The target is ureidoglycolate lyase from Burkholderiales.

Target sequence: MRRIACQSVTAENFFRFGLVIDARGATPEFINEGTTERFPDLASFDPGVQAASPVIGIYLANARTFPLRITKLERHRQASQVFIPLGMHRFVVVVAPGRETPDWEQVTAFLTSPGQGISLHRGTWHHGLVALNDADRFAVIEGRNYRGDTEEHIGQVGLWLDGPVSS

Starting minibinder sequence: MLEKAKEELKKSEDQLDALDLVFDVLEKEGGEEAEKFVKFAAKYMKKNGLIDNPYWEKFFKERLLKYLKSLEKKEKRR

The predicted pose of the binder on its target:
């Protein structure tokens, strides 16, 4: 039985898997007579080769129980997928490198800072959303063909994710 | 190692496999060798239709080079 723990997500450690959406440390553009700070280029949507139509949805998620058994990863090859918390809640992102199959020996778990979003690169192997509180809300941007664009891979080795600890 | 990585890149059938190889090289190689490979890979992938939209073109041009510089900083501090 193998166990993994979360590490704090950063733009640098998440780079091969996706982008971090966080205005902290970014330089704003001041607009609307100085009443608004605009942070315009934190991430982009990747519509892929077929120019998938982006759609905006809401995920309403309940807390997962830890230790969490990680048995299935998925990927979306047609478009990227963006998760932005609608609030200051944190969440966990579980990802792996890999090509036709994920590298189950390199599965990594990341804990976001309060209010941080992430965008998964097209094709990133990842676990389904791991919320930490009941009724956590997320704006999700994804391709219109999300369900048809889901590949799954079932792990053959027991893998357990410990609950996040306060950093 | 650079020539092996170039040969493997040329065998890639789609963008996602090619990108994963680029990231593998970045994680295993530091500094000048990684930079040389990434520049080759960006040129090769663009020429051969493996950079398929503005998202990845921007990623190579603006974010990947910045990432490489940050790895060099971490290596010097350690």
């Amino acid at each position: 039985m193998r166990r993994i723990a979360c590490q704090s997500v950063t733009a640098e450690n998440f780079f091969r898997f996706g982008l971090v959406i966080d205005a902290r440390g970014a330089t704003p553009e001041f607009i609307n007579e100085g009443t608004t700070e605009r942070f315009p280029d934190l991430a982009s949507f990747d519509p892929g080769v077929q120019a998938a139509s982006p759609v905006i949805g809401i995920y309403l998620a309940n807390a997962r129980t830890f230790p969490l058994r990680i048995t299935k990863l998925e990927r979306h090859r047609q478009a990227s997928q963006v998760f932005i918390p609608l609030g200051m809640h944190r969440f966990v992102v579980v990802v792996a490198p890999g090509r036709e199959t994920p590298d189950w020996e390199q599965v990594t778990a990341f804990l976001t800072s309060p209010g941080q979003g992430i965008s998964l690169h097209r094709g990133t192997w990842h676990h389904g959303l791991v919320a930490l509180n009941d009724a956590d809300r997320f704006a999700v941007i994804e391709g219109r063909n999300y369900r048809g664009d889901t590949e799954e891979h079932i792990g053959q080795v027991g893998l357990w994710l410990d609950g996040p600890v306060s950093s | 190692m650079l020539e092996k990585a170039k040969e493997e890149l040329k065998k890639s059938e789609d963008q996602l496999d090619a990108l994963d190889l680029v990231f593998d090289v970045l994680e295993k190689e530091g500094g000048e060798e990684a930079e040389k490979f990434v520049k080759f890979a960006a040129k090769y992938m663009k020429k051969n239709g493996l950079i398929d939209n503005p998202y990845w073109e921007k990623f190579f041009k603006e974010r990947l080079l910045k990432y490489l510089k940050s790895l060099e900083k971490k290596e010097k501090r350690r």

All structures and outcomes here were predicted rather than measured, and real binding may differ.

## Candidate 1: D24Y, R63M, K74Y

In the starting binder, D24 formed salt bridges with target R16 and R99, R63 lay against target F15 and L19, and K74 paired with target E12. Replacing all three was predicted to be very harmful. The binder could no longer be placed reliably, perhaps partly because an acid facing two arginines was gone.

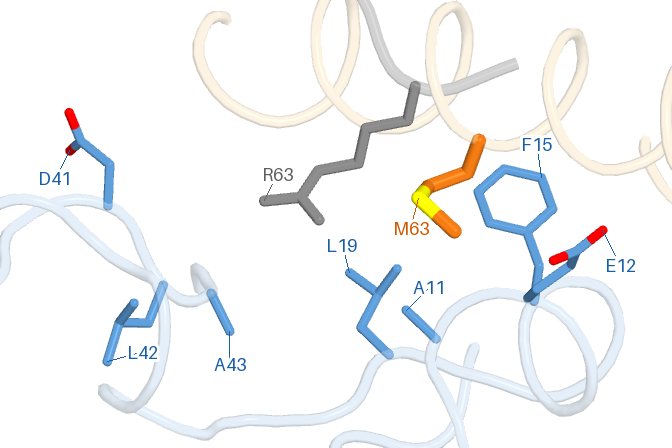
Binder swap R63M, with the old side chain in gray and the new in orange, near target F15, L19 and D41 in blue. In every panel, a dashed line is a polar contact in that particular model; only those that persist from model to model count as bonds in the text.

## Candidate 2: L21Y, D24K, L64F

Binder L21 grazed target R99, D24 bridged target R16 and R99, and L64 rested on target F15. These swaps were predicted to destabilize the complex severely, leaving its arrangement uncertain. A lysine facing two arginines may have been repelled, though its effect was not isolated.

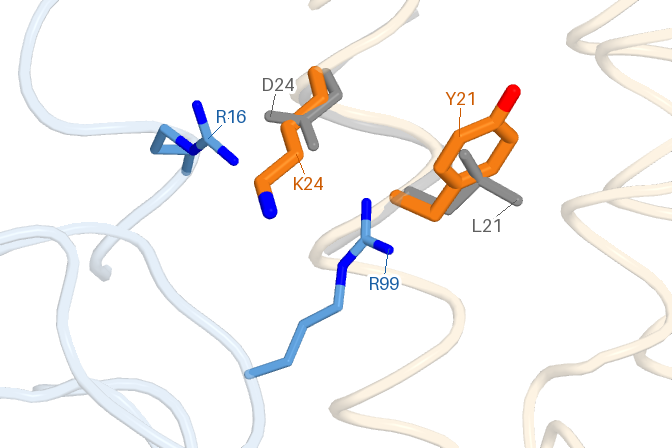
Binder swaps D24K and L21Y, overlaid on the earlier pose, beside target R16 and R99.

## Candidate 3: D20R, F59W

Binder D20 paired with target R16 and R99 and hydrogen-bonded to the backbone of target G98, while F59 touched target F15 and H121. The prediction for the pair was strongly harmful. No dependable pose remained, possibly because arginine brought bulk and positive charge to an already positive site.

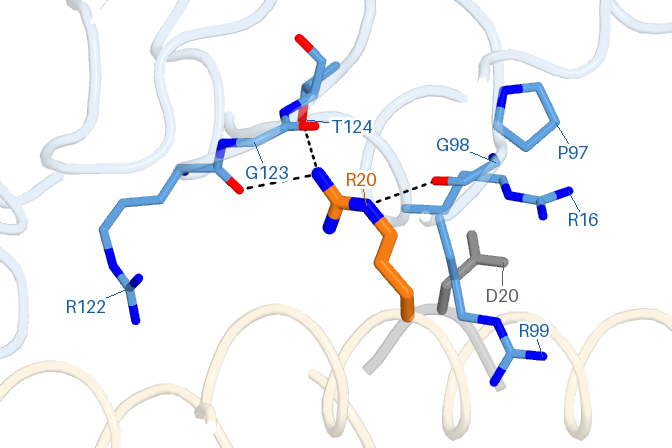
Binder swap D20R near target R16, G98 and R99.

## Candidate 4: D20T, D24Y, Y67F

These swaps replaced both binder aspartates facing target R16 and R99, along with Y67, which leaned on target E12 and F15. Marked destabilization was predicted. The new contacts could not be resolved, but losing two acids probably weakened attraction to the arginines.

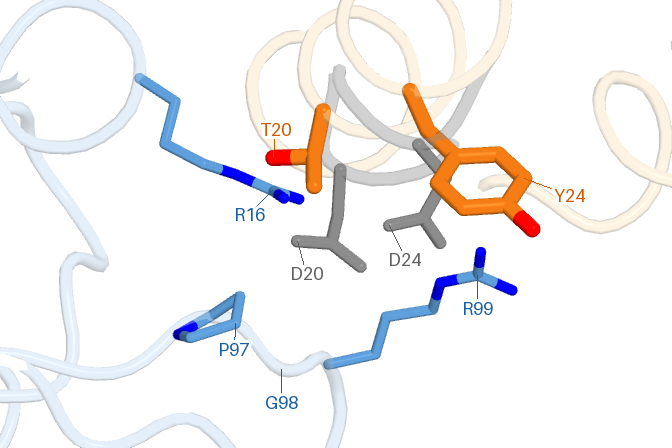
Binder swaps D20T and D24Y, overlaid on the earlier pose, with target R16, G98 and R99.

## Candidate 5: E27D, D52W, Y67I

Binder E27 paired with target R16, D52 met target V49 and R122, and Y67 covered target E12 and F15. This set was predicted to be highly harmful, and its placement was unreliable. A shorter acid, a lost salt bridge to R122 and a missing aromatic ring could each have contributed.

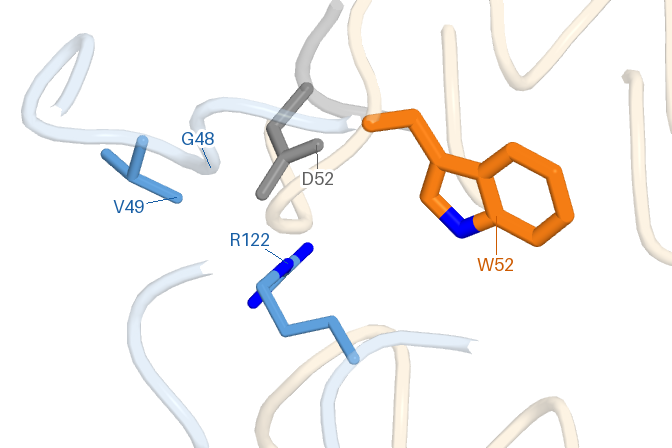
Binder swap D52W, overlaid on the earlier pose, near target V49 and R122.

## Candidate 6: E27F, Y55E, Y67W

Binder Y55 nestled against target L19, S44, F45 and D46 and hydrogen-bonded to target H121. Binder E27 engaged target R16, and Y67 touched target E12 and F15. Together the swaps were predicted to destabilize the complex greatly. No clear arrangement emerged, and one plausible cause was trading a ring for an acid beside target D46.

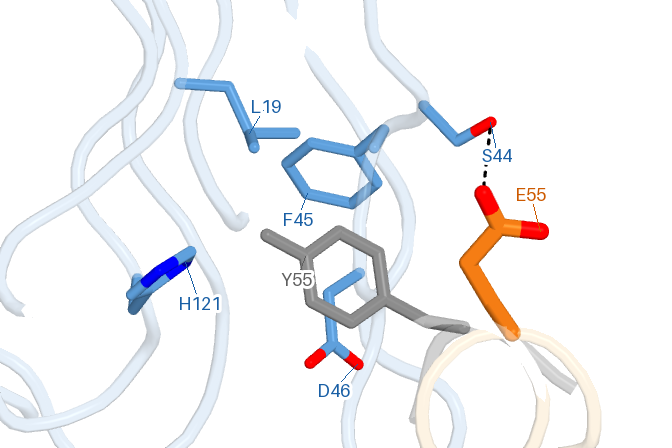
Binder swap Y55E among target L19, S44, F45, D46 and H121.

## Candidate 7: F59V, K74R

Binder F59 sat against target F15 and H121, and K74 formed a salt bridge with target E12. Changing both was predicted to do substantial harm, and the pose became doubtful. Since arginine preserved the charge, valine's shorter reach seemed the likelier cause.

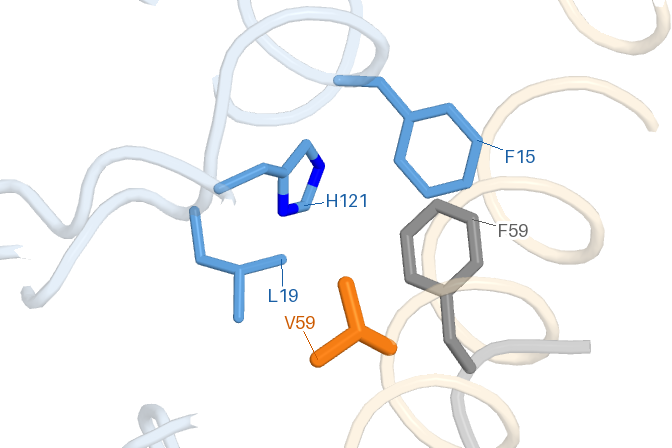
Binder swap F59V, overlaid on the earlier pose, with target F15, L19 and H121.

## Candidate 8: E8M, D20N, K74L

Binder E8 brushed target R99, D20 held target R16, G98 and R99, and K74 paired with target E12. The combination was predicted to be harmless but no real gain, so the start remained the best design so far.

Binder M8 still only brushed R99, L74 had no lasting contact, and N20 kept the hydrogen bond to the G98 backbone without the salt bridges. Asparagine closely matches aspartate in shape, suggesting that fit and hydrogen bonding mattered more than charge at position 20.

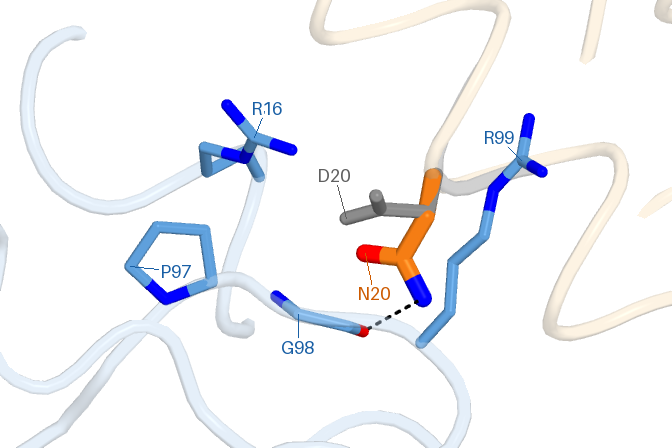
Binder swap D20N beside target R16, G98 and R99.

## Candidate 9: R63K, S70F

Binder R63 lay across target F15 and L19, while S70 scarcely reached target E12. The swaps were predicted to be helpful, and both were carried forward.

Binder K63 stayed on F15, and F70 settled against target E12 and N13. Binder Y55 gained packing against target H121, while L64 left F15. The new ring may have covered more of the target helix, though neither swap was tested alone.

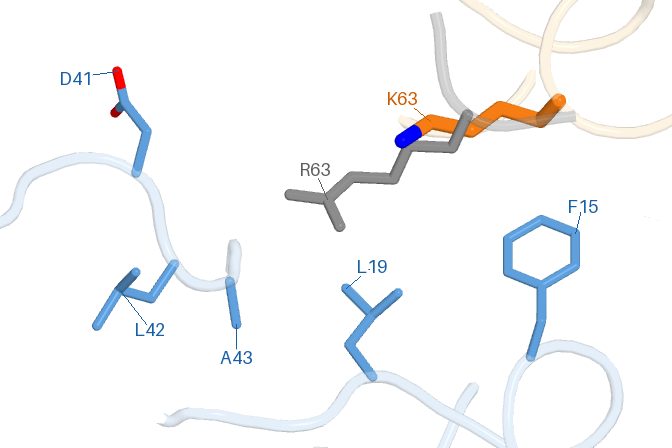
Binder swap R63K near target F15, L19 and D41.

## Candidate 10: D14K, F23I, D24R

In the best design so far, D14 paired with target R77, F23 rested on target F15 and R16, and D24 only skimmed R16. The predicted effect was very harmful.

Binder I23 kept both contacts, but K14 now sat near target R77 and R24 near target R99. Binder L16 also lost its hold on target R77 and R122. Repulsion between positive charges was the likely problem.

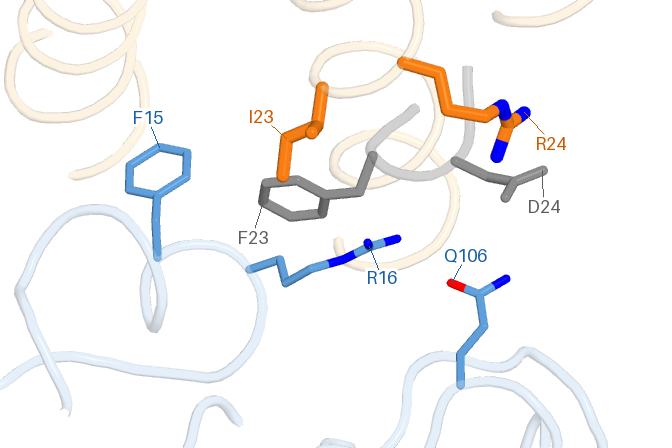
Binder swaps F23I and D24R beside target F15 and R16.

## Candidate 11: D20M, N53E, Y55L

Binder D20 made polar contacts with target R16, G98 and R99, N53 lightly touched target D46 and R122, and Y55 pressed on target L19 and H121. Severe destabilization was predicted, with no trustworthy pose. Methionine cannot reproduce the side-chain hydrogen bonding of aspartate or asparagine, which may explain part of the loss.

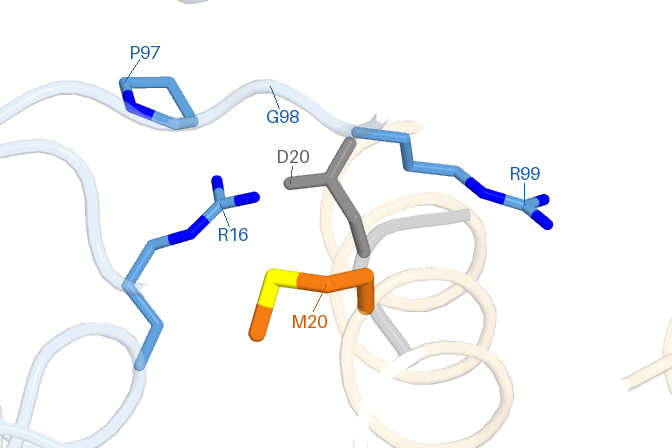
Binder swap D20M near target R16, G98 and R99.

## Candidate 12: D52W, Y55L, Y67E

Binder D52 contacted target V49 and R122, Y55 met target L19 and H121, and Y67 lay on target F15. These replacements were predicted to be strongly harmful. The binder's position was unclear, plausibly because two aromatic rings and a salt bridge disappeared at once.

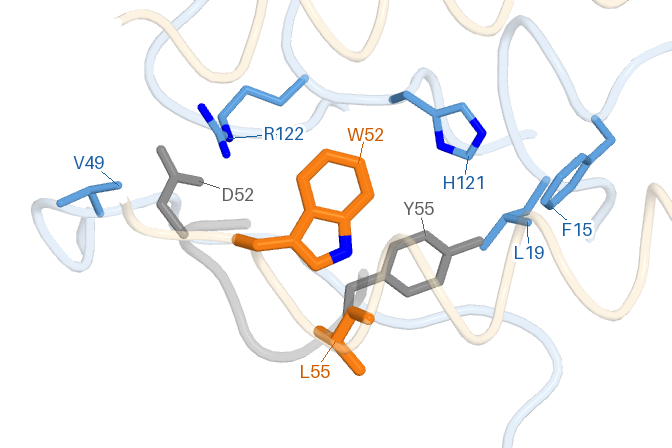
Binder swaps Y55L and D52W, overlaid on the earlier pose, with target L19, V49, H121 and R122.

## Candidate 13: L19M, E33N, F60W

None of binder L19, E33 and F60 touched the target consistently. The swaps were predicted to stabilize the complex, and all three joined the best design so far.

The new residues also lacked persistent contacts. Binder L64 returned to target F15, and Y55 lost its packing against target H121. These contacts did not explain the gain, which might have come from packing within the binder.

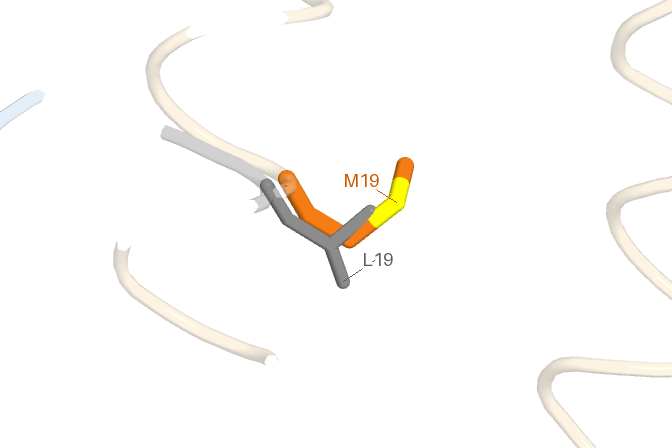
Binder swap L19M, with no target residue close enough to be drawn.

## Candidate 14: Y55E, Y67V

Binder Y55 now lay along target S44, F45 and D46 and hydrogen-bonded to target H121, while Y67 touched target E12 and F15. Replacing both tyrosines was predicted to be highly harmful. No reliable contacts emerged, but lost aromatic surface and an acid near D46 were reasonable suspects.

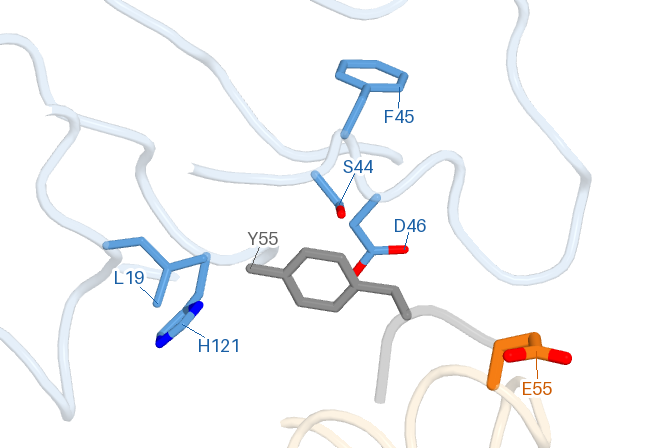
Binder swap Y55E, overlaid on the earlier pose, near target S44, F45, D46 and H121.

## Candidate 15: L16V, A42I, P54G

Binder L16 leaned on target R77 and R122, whereas A42 in the third helix and P54 in a loop had no regular target partner. This trio was predicted to stabilize the complex greatly and was carried forward.

The pose shifted, with V16 touching target R77, R122 and G123, while I42 and G54 made no lasting contact. Binder D17 gained a salt bridge to R77, Y55 a hydrogen bond to target S44, and W56 packing against S44. Binder D52 lost its salt bridge to R122, and N53 and Y55 lost contacts with target D46. A smaller side chain and a more flexible loop may have let the binder settle better, but no swap was isolated.

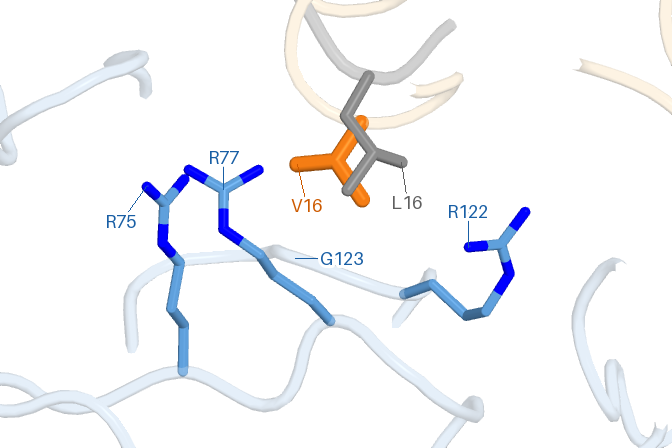
Binder swap L16V among target R75, R77, R122 and G123.

## Candidate 16: Y55L, W56R, K63M

Binder Y55 hydrogen-bonded to target S44, W56 covered target S44, F45 and D46, and K63 touched target F15. Considerable harm was predicted.

Binder M63 stayed on F15, but L55 lost steady contact, and R56 retained only D46, now with a salt bridge. That charge pair apparently could not make up for two aromatic side chains.

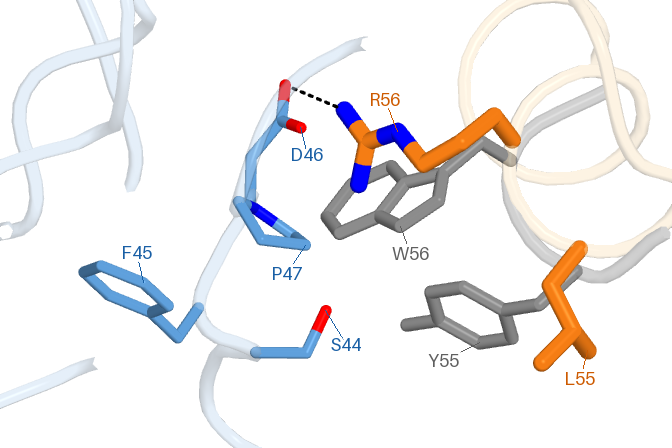
Binder swaps W56R and Y55L beside target S44, F45 and D46.

## Candidate 17: F23R, E27N

Binder F23 rested on target F15 and R16, and E27 formed a salt bridge with R16. The pair was predicted to destabilize the complex sharply, leaving no credible pose. Adding a positive charge while removing an acid probably suited R16 poorly.

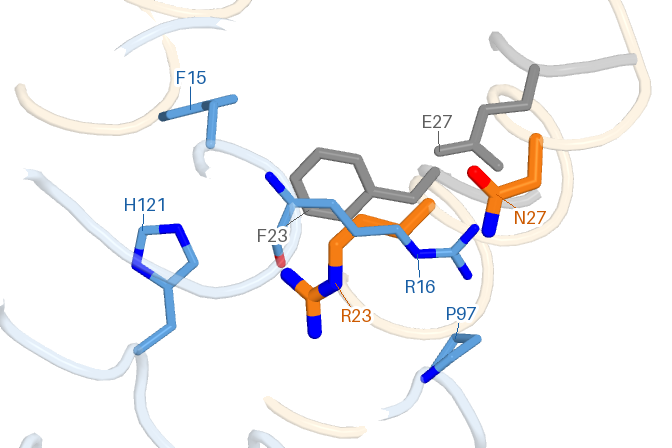
Binder swaps F23R and E27N, overlaid on the earlier pose, near target F15 and R16.

## The best design and what the predictions favor

Candidate 15 was the best overall, predicted to form a far more stable complex than the start. It carried L16V, L19M, E33N, A42I, P54G, F60W, R63K and S70F.

Final sequence: MLEKAKEELKKSEDQVDAMDLVFDVLEKEGGENAEKFVKFAIKYMKKNGLIDNGYWEKFWKEKLLKYLKFLEKKEKRR

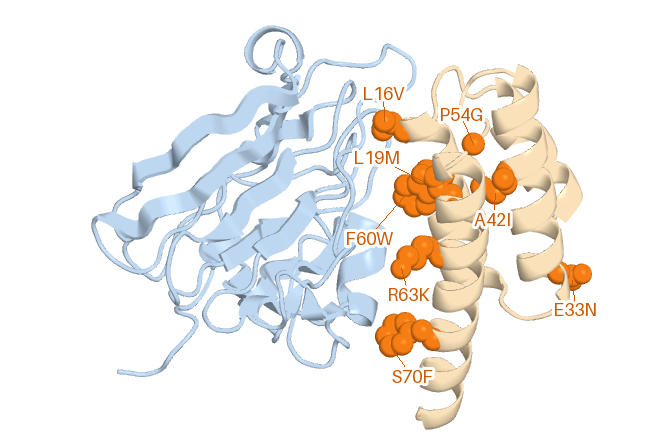
The final complex, with the target in pale blue, the binder in pale orange and side chains that differ from the start as orange spheres.

The predictions favored acids facing the target's arginines: binder D14 and D17 at target R77, D20 and D24 at target R16 and R99, and E27 at R16. Position 20 appeared to need a short polar side chain that could hydrogen-bond to the target G98 backbone. A compact valine at binder position 16 fitted against target R77, R122 and G123.

They also favored broad aromatic coverage. In the confidently modelled final complex, binder F23, W60, Y67 and K63 surrounded target F15, with W60 also reaching target H121. Binder F59 covered target L19, F70 met target E12, Y55 held target S44, and W56 spanned target S44 to D46. Swaps away from the interface featured in two of the gains, while the salt bridges from binder positions 52 and 74 seemed dispensable.

The predictions disfavored sets that put positive charge at binder positions 14, 20, 23 or 24, removed or shortened E27, or took rings from positions 23, 55, 56, 59 or 67. Because every candidate combined swaps, these preferences for individual positions remain inferences.